The binder covers a surface of its target, a SUI1 domain-containing protein from Bacteroidales, where a stretch of small residues runs from a loop into a strand. Lysines and arginines flank this stretch, and a helix near the target's N-terminus adds a hydrophobic patch.

The target's sequence: MADWKKRLGVLYSTNPDFDYERTDSSQSIETLPEERQELRISISRRHRAGKEVSLITGFVGSEGSLEELGKLLKQRCGVGGAVKQGEIIIQGDQRDKLLEILLSLGYKRTRKA

The starting design, a helical minibinder of 93 residues: SEEEVEAAVEELKELLEELLAKAEEFFEMIENGAPLEDVEEKVDEIGKIFDRMQDIYEALFKMLGMPNEEAENIVETAYKFAYDVYMALEARQ

Co-folded model of the target and the binder:
Amino acid sequence: MADWKKRLGVLYSTNPDFDYERTDSSQSIETLPEERQELRISISRRHRAGKEVSLITGFVGSEGSLEELGKLLKQRCGVGGAVKQGEIIIQGDQRDKLLEILLSLGYKRTRKA
Amino acid sequence: SEEEVEAAVEELKELLEELLAKAEEFFEMIENGAPLEDVEEKVDEIGKIFDRMQDIYEALFKMLGMPNEEAENIVETAYKFAYDVYMALEARQ
Repeated sequence: MADWKKRLGVLYSTNPDFDYERTDSSQSIETLPEERQELRISISRRHRAGKEVSLITGFVGSEGSLEELGKLLKQRCGVGGAVKQGEIIIQGDQRDKLLEILLSLGYKRTRKA
Repeated sequence: SEEEVEAAVEELKELLEELLAKAEEFFEMIENGAPLEDVEEKVDEIGKIFDRMQDIYEALFKMLGMPNEEAENIVETAYKFAYDVYMALEARQ
């Protein structure tokens, strides 16, 4: 039995809330203030077999802070997405909308890549 | 309506279970050295399920005017598994 089967079974059999409890040890990293974050918004097709997603990279801070930002962005855009490996993934090409939202939230150094 | 919301969330749950089952098959194929053509076909099956889940989520969001938290969690879980699948496919190519 491969490691991925065990990992898949744990994630499937556990509520997302349970996964939250297992990852709380990573919150020792201090989150930079919004005005010091250098966020970059780009397009990728790697994350959905050639279909576009918008990626937000460059965030410096706790995983919890990143997940909060990701949830807000998904909600404001009205599409699906996820936070994974320090990046926010938003369904589709939302770059202009994401830029507008991030600037309005105080992320003054955000730009499209 | 409340009945439409419940039906959409239930369909998302069923699709997530199907997606996870196919992801298990995909990773087993990777471990066993399955031909790239068969691996790519499995990824296409996963992609179709994922696309259906996105359509349901977006329709639900439009109907409610706000996110349904359970549906959002289901779709986020699907994204995380799809990410692992696509990264593994890329490594195979």

Every structure and every binding outcome described here was computed rather than measured. Each trial made one swap in the template, meaning the best design so far, which at first was the starting design.

The first trial, F27R, ranked worse. Phe27, in the binder's first helix, had rested against the target's Trp4, and with arginine there the binder could not be placed with confidence. A charged, flexible side chain was probably a poor substitute in this pairing of aromatic rings.

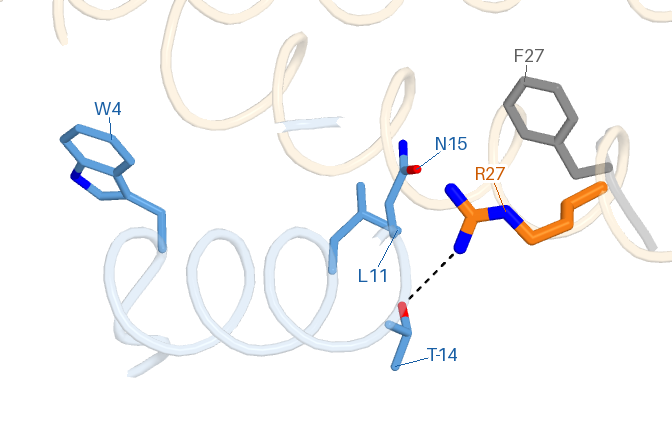
F27R near target Trp4 and Leu11, with the old side chain in gray, the new one in orange and target residues in blue. Throughout, dashed lines are the polar contacts of just the one model drawn; the text counts only contacts that most of the models share.

With E90Q, the design was predicted to bind far more weakly. Glu90, in the binder's third helix, had formed a salt bridge with Arg46 in a target loop. Glutamine has nearly the same shape but no charge, and the variant had no reliable pose, which suggests that the charge mattered in this template.

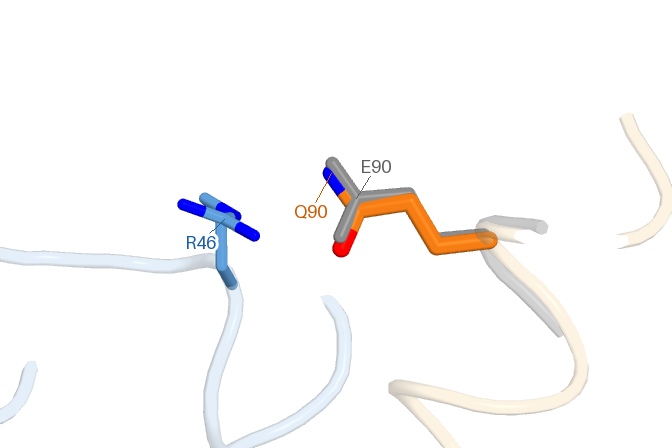
E90Q laid onto the template's pose, beside target Arg46.

The modelled interface deteriorated sharply with E72K. The binder's Glu72, also in the third helix, had lain against the target's Lys74 and paired with its charge. Lysine would turn that attraction into repulsion, a likely reason why no convincing complex emerged.

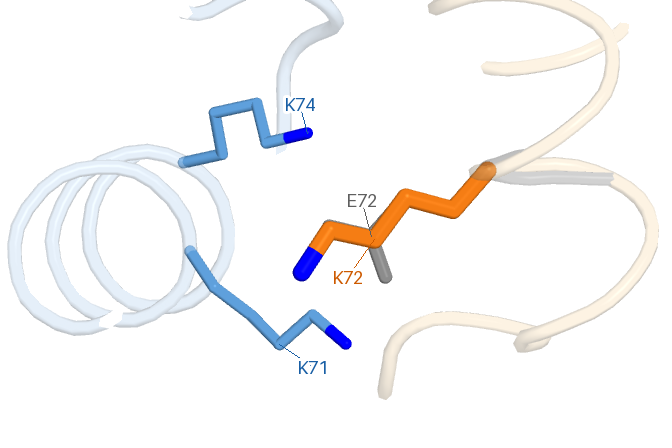
E72K overlaid on the template's pose, with target Lys71 and Lys74.

F61Y ranked far worse. Phe61, in the binder's second helix, had sat against the target's Gly78, where the lack of a side chain lets a ring approach the backbone. Tyrosine adds only a hydroxyl, yet the binder's placement became uncertain. There may have been no room or hydrogen-bond partner for that group.

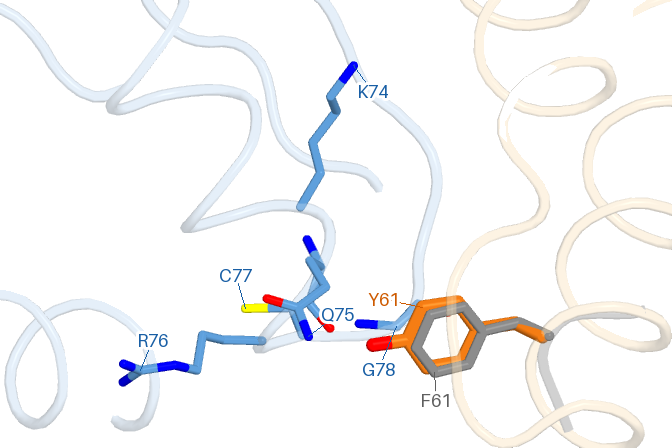
F61Y laid onto the template's pose, along the target segment from Lys74 to Gly78.

The D51Q variant was expected to be a weaker binder. From the second helix, the binder's Asp51 had made salt bridges with Arg48 and Lys51 in the target's basic loop. A neutral amide cannot replace such charge pairs, which may explain why the prediction gave no dependable arrangement.

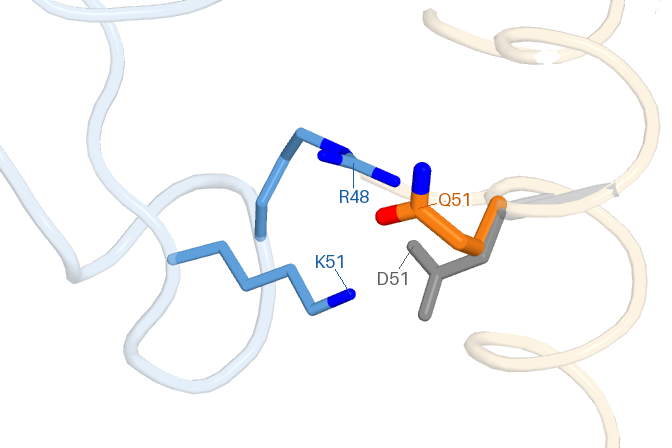
D51Q superimposed on the template's pose, near target Arg48 and Lys51.

With Y79T, the modelled interface improved greatly, and this variant became the template. Tyr79, in the binder's third helix, had touched the target's Arg48, Gly80, Gly81, Ala82 and Ile89 and hydrogen-bonded to its Gln91. Threonine kept only the strand contacts with Gly81, Ala82 and Ile89.

Elsewhere, binder Asp44 gained a salt bridge with target Arg48, and binder Glu58 settled against target Val79. Binder Glu76 lost its salt bridge with target Lys74, and binder Tyr83 stopped leaning on target Gln85. One reading is that the bulky tyrosine had kept the helices from seating well, a reminder that a residue can touch many neighbours and still fit poorly.

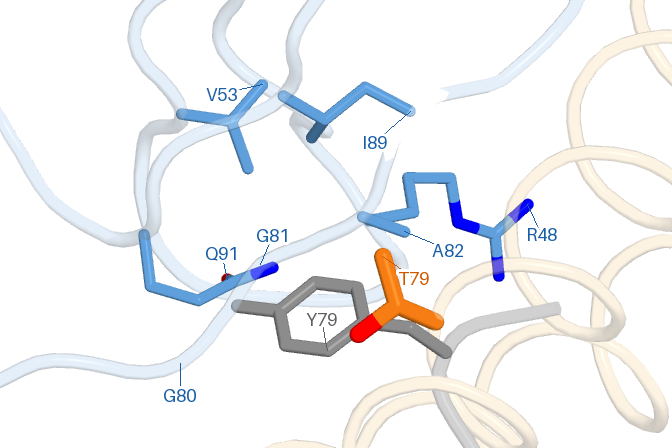
Y79T among target Arg48, Gly81, Ala82, Ile89 and Gln91.

Made on the Thr79 template, Y83R was predicted to bind much more weakly. The ring of Tyr83, in the binder's third helix, had covered the target's Lys84 and Ile89. Arginine would bring positive charge beside that lysine and offer the isoleucine less nonpolar surface. Either effect could account for the unresolved pose.

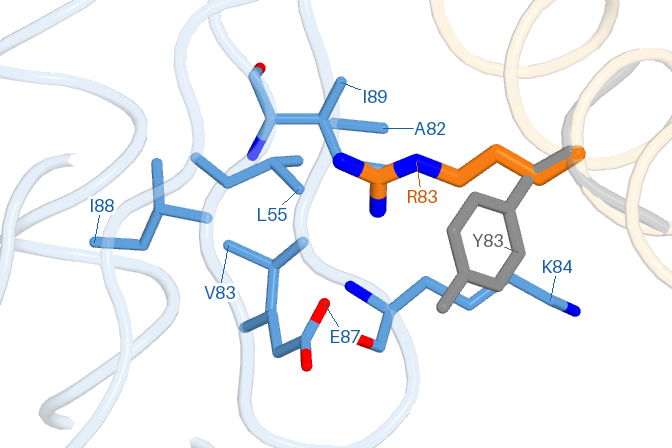
Y83R laid onto the template's pose, with target Lys84, Glu87 and Ile89.

The swap E31R ranked far below the template. Glu31, in the binder's first helix, had no lasting contact with the target, yet the variant could not be docked reliably. The contacts do not explain this, although making the binder less negative may be unfavourable against such a basic surface.

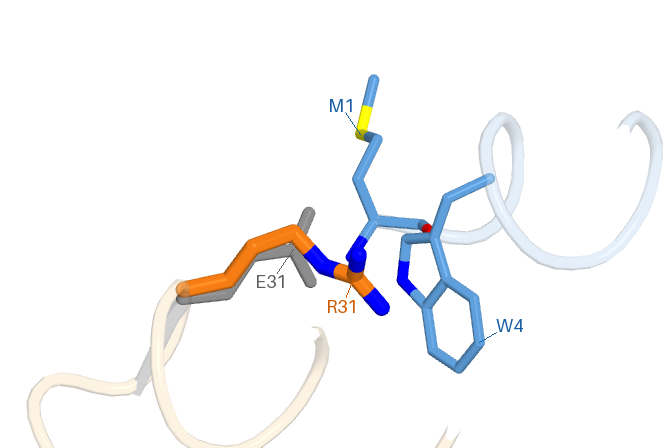
E31R overlaid on the template's pose, near target Met1 and Trp4.

D51G was expected to give a far weaker binder. In this template, the binder's Asp51 lay against the target's Gly50 and Lys51 and hydrogen-bonded to the backbone of that lysine. Glycine removes the side chain and tends to loosen a helix. Like glutamine earlier, it left no trustworthy pose, suggesting that a short, acidic side chain suits this loop.

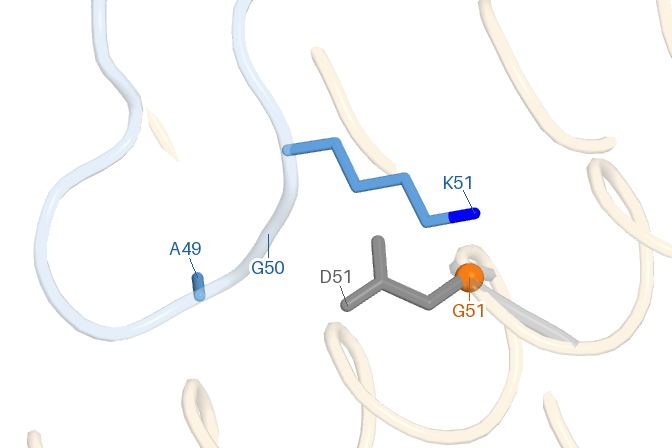
D51G laid onto the template's pose, beside target Ala49, Gly50 and Lys51.

F61V made the modelled interface deteriorate severely. The binder's Phe61 had been touching the target's Gln75 and Gly78, and with valine the complex became uncertain. Valine is probably too short to span that gap and is less at home in a helix. Together with F61Y, this points to a need for a large, wholly nonpolar side chain.

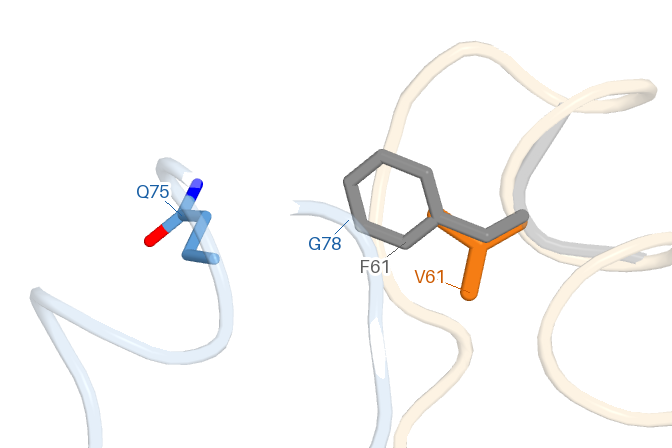
F61V superimposed on the template's pose, with target Gln75 and Gly78.

The design carrying D44E ranked far worse. Asp44, in the binder's second helix, had formed a salt bridge with the target's Arg48. Glutamate keeps the charge and adds just one methylene, but no credible pose resulted. The exact position of the carboxylate may therefore matter as well as its charge.

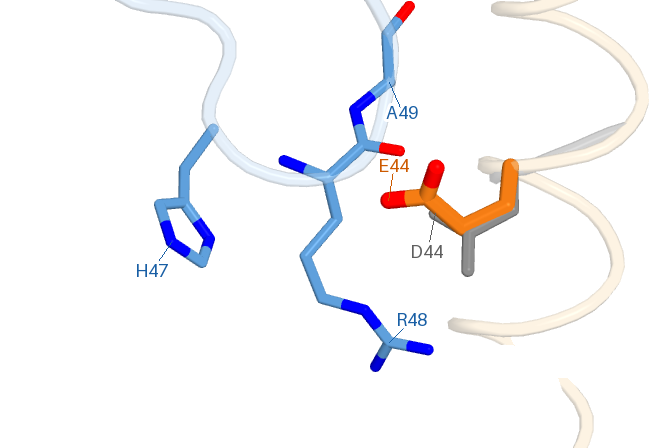
D44E laid onto the template's pose, beside target His47, Arg48 and Ala49.

T77D ranked about the same as the template and was not carried forward. Neither side chain at this third-helix position made steady contact with the target, though the binder shifted. Its Glu40 met target His47, its Glu90 met target Arg45, and its Tyr83 exchanged target Lys84 for Leu55. These gains and losses apparently balanced out.

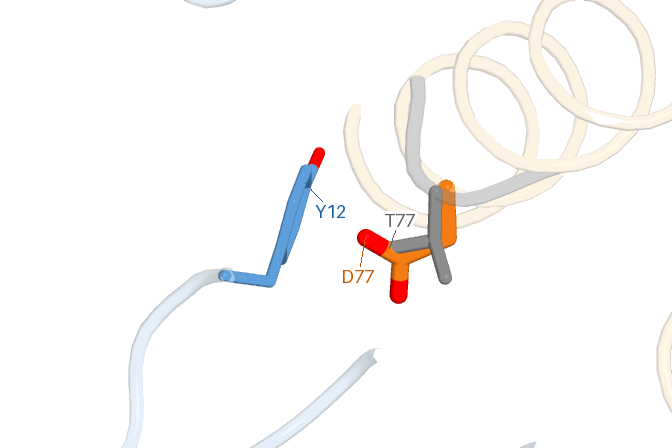
T77D shown with target Tyr12.

Predicted binding was much weaker with E76Q. Glu76, in the binder's third helix, had rested on the target's Ala82, and the variant had no well-defined placement. Glutamine could in principle make the same contact, so packing does not explain the result. Longer-range attraction to the target's Lys74 might have mattered even without a salt bridge.

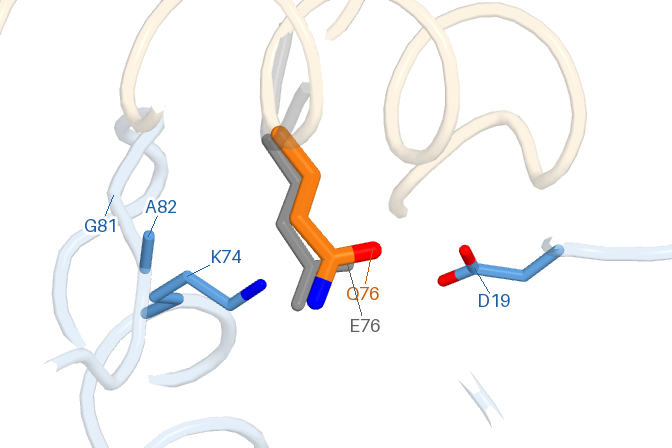
E76Q overlaid on the template's pose, near target Lys74, Gly81 and Ala82.

The F81I variant was predicted to bind more tightly, and the swap joined Y79T in the template. Phe81, in the binder's third helix, had contacted Leu8, Leu11 and Tyr12 near the target's N-terminus, whereas isoleucine touched only Leu8. The smaller side chain may have been easier to accommodate while keeping the position hydrophobic.

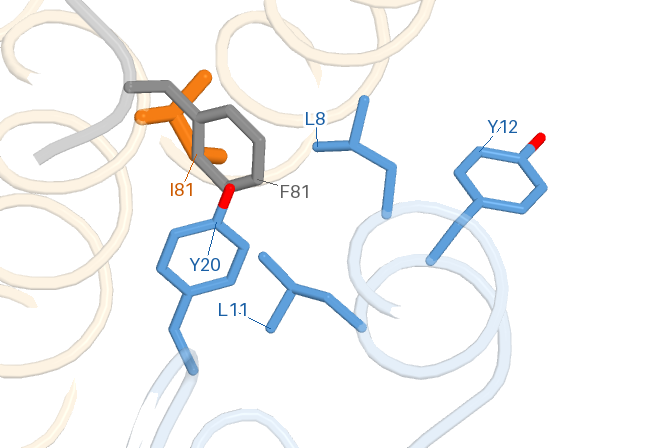
F81I with target Leu8, Leu11, Tyr12 and Tyr20.

L20Q ranked far worse than this new template. Leu20, in the binder's first helix, had only grazed the target's Leu8 and Leu11, and glutamine made no consistent contact. The binder moved, losing the hydrogen bond from its Gln54 to target Gln91, while its Pro67 parted from target Gln75 and its Ile81 from target Leu8. Leucine may have supported the hydrophobic packing that held the wider interface in register.

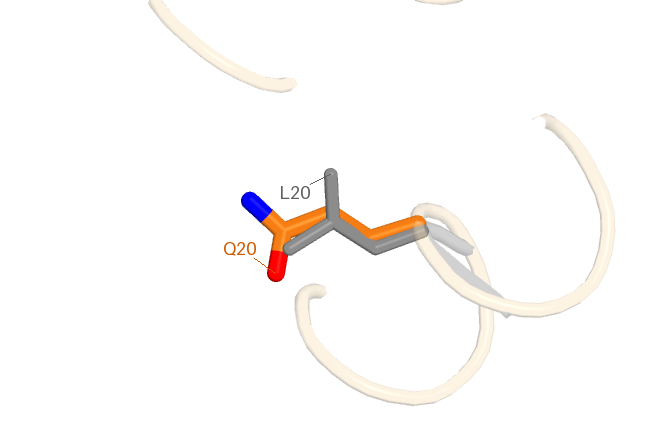
L20Q, with the old binder laid onto the new pose and no target residue near enough to draw.

With E76K, the design was expected to be a much weaker binder. The binder's Glu76 had still been lying against the target's Ala82, and lysine left the pose in doubt. Both neutralising and reversing this charge had now fared badly, which supports the inference that an acid is preferred here, near the target's lysines.

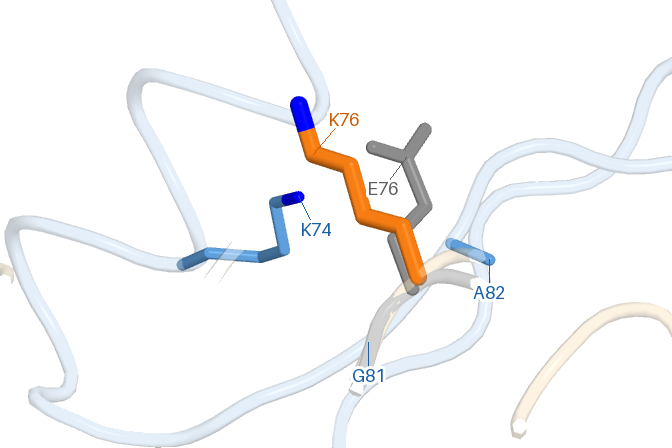
E76K laid onto the template's pose, near target Lys74, Gly81 and Ala82.

N73Q brought a large deterioration in the modelled interface. Asn73, in the binder's third helix, had no stable partner on the target, yet lengthening it by a methylene left the binder without a reliable position. The contacts offer no explanation.

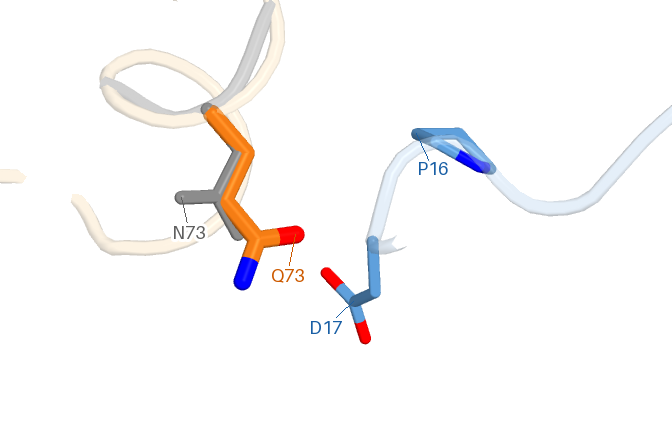
N73Q superimposed on the template's pose, with target Pro16 and Asp17.

F50Q ranked better and was kept. Phe50, in the binder's second helix, had only brushed the target's Gln91, and glutamine did likewise, while binder Gln54 lost its hydrogen bond to that same residue. The contacts do not account for the gain, though an amide may suit these polar surroundings better than a ring with little to pack against.

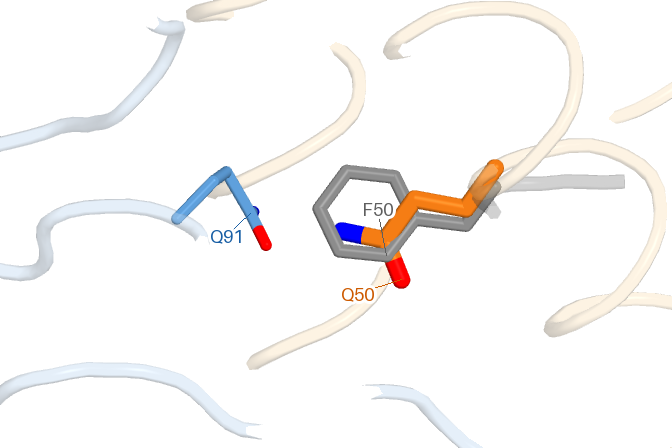
F50Q beside target Gln91.

The best design overall combined Y79T, F81I and F50Q. It ranked far better than the start, and its interface was predicted with confidence.

Its sequence: SEEEVEAAVEELKELLEELLAKAEEFFEMIENGAPLEDVEEKVDEIGKIQDRMQDIYEALFKMLGMPNEEAENIVETATKIAYDVYMALEARQ

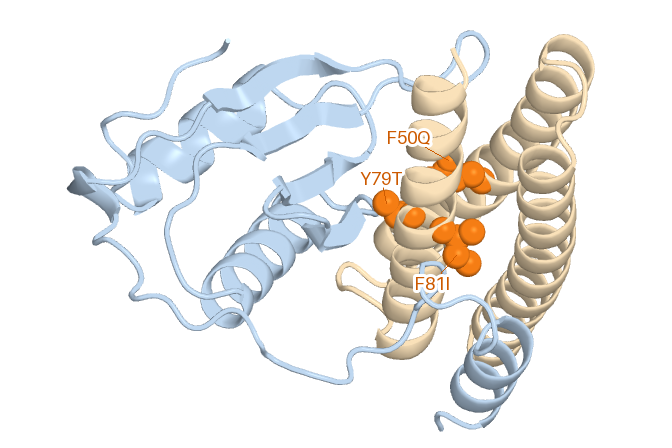
The whole final complex, with the target in pale blue, the binder in pale orange and the side chains changed by F50Q, Y79T and F81I as orange spheres.

Against this target, the predictions favor a compact side chain over the central strands. In the best design, binder Thr79 fitted against target Gly81, Ala82 and Ile89 and hydrogen-bonded to target Gln91. Aromatic rings were useful to either side, with binder Tyr57 and Phe61 covering the target loop from Gly78 to Gly80, and binder Tyr83 covering target Lys84, Gln85 and Ile89. Toward the target's N-terminal region, aliphatic side chains were preferred: binder Leu20 met target Leu8 and Tyr12, and binder Ile81 ended up against target Tyr20. At binder position 50, glutamine was preferred to phenylalanine.

Around this centre, the predictions favor acids facing the target's basic residues. Binder Glu40 and Asp44 paired with target Arg48, binder Asp51 and Asp55 met target Lys51, binder Glu72 bridged target Lys71 and Lys74, and binder Asp84 paired with target Lys84. The models argue against removing the binder's negative charge at positions 51, 76 or 90, placing a positive charge at 27, 31, 72, 76 or 83, or making position 20 polar. They also disfavor tyrosine or valine in place of the binder's Phe61, and even a one-carbon extension of its Asp44 or Asn73.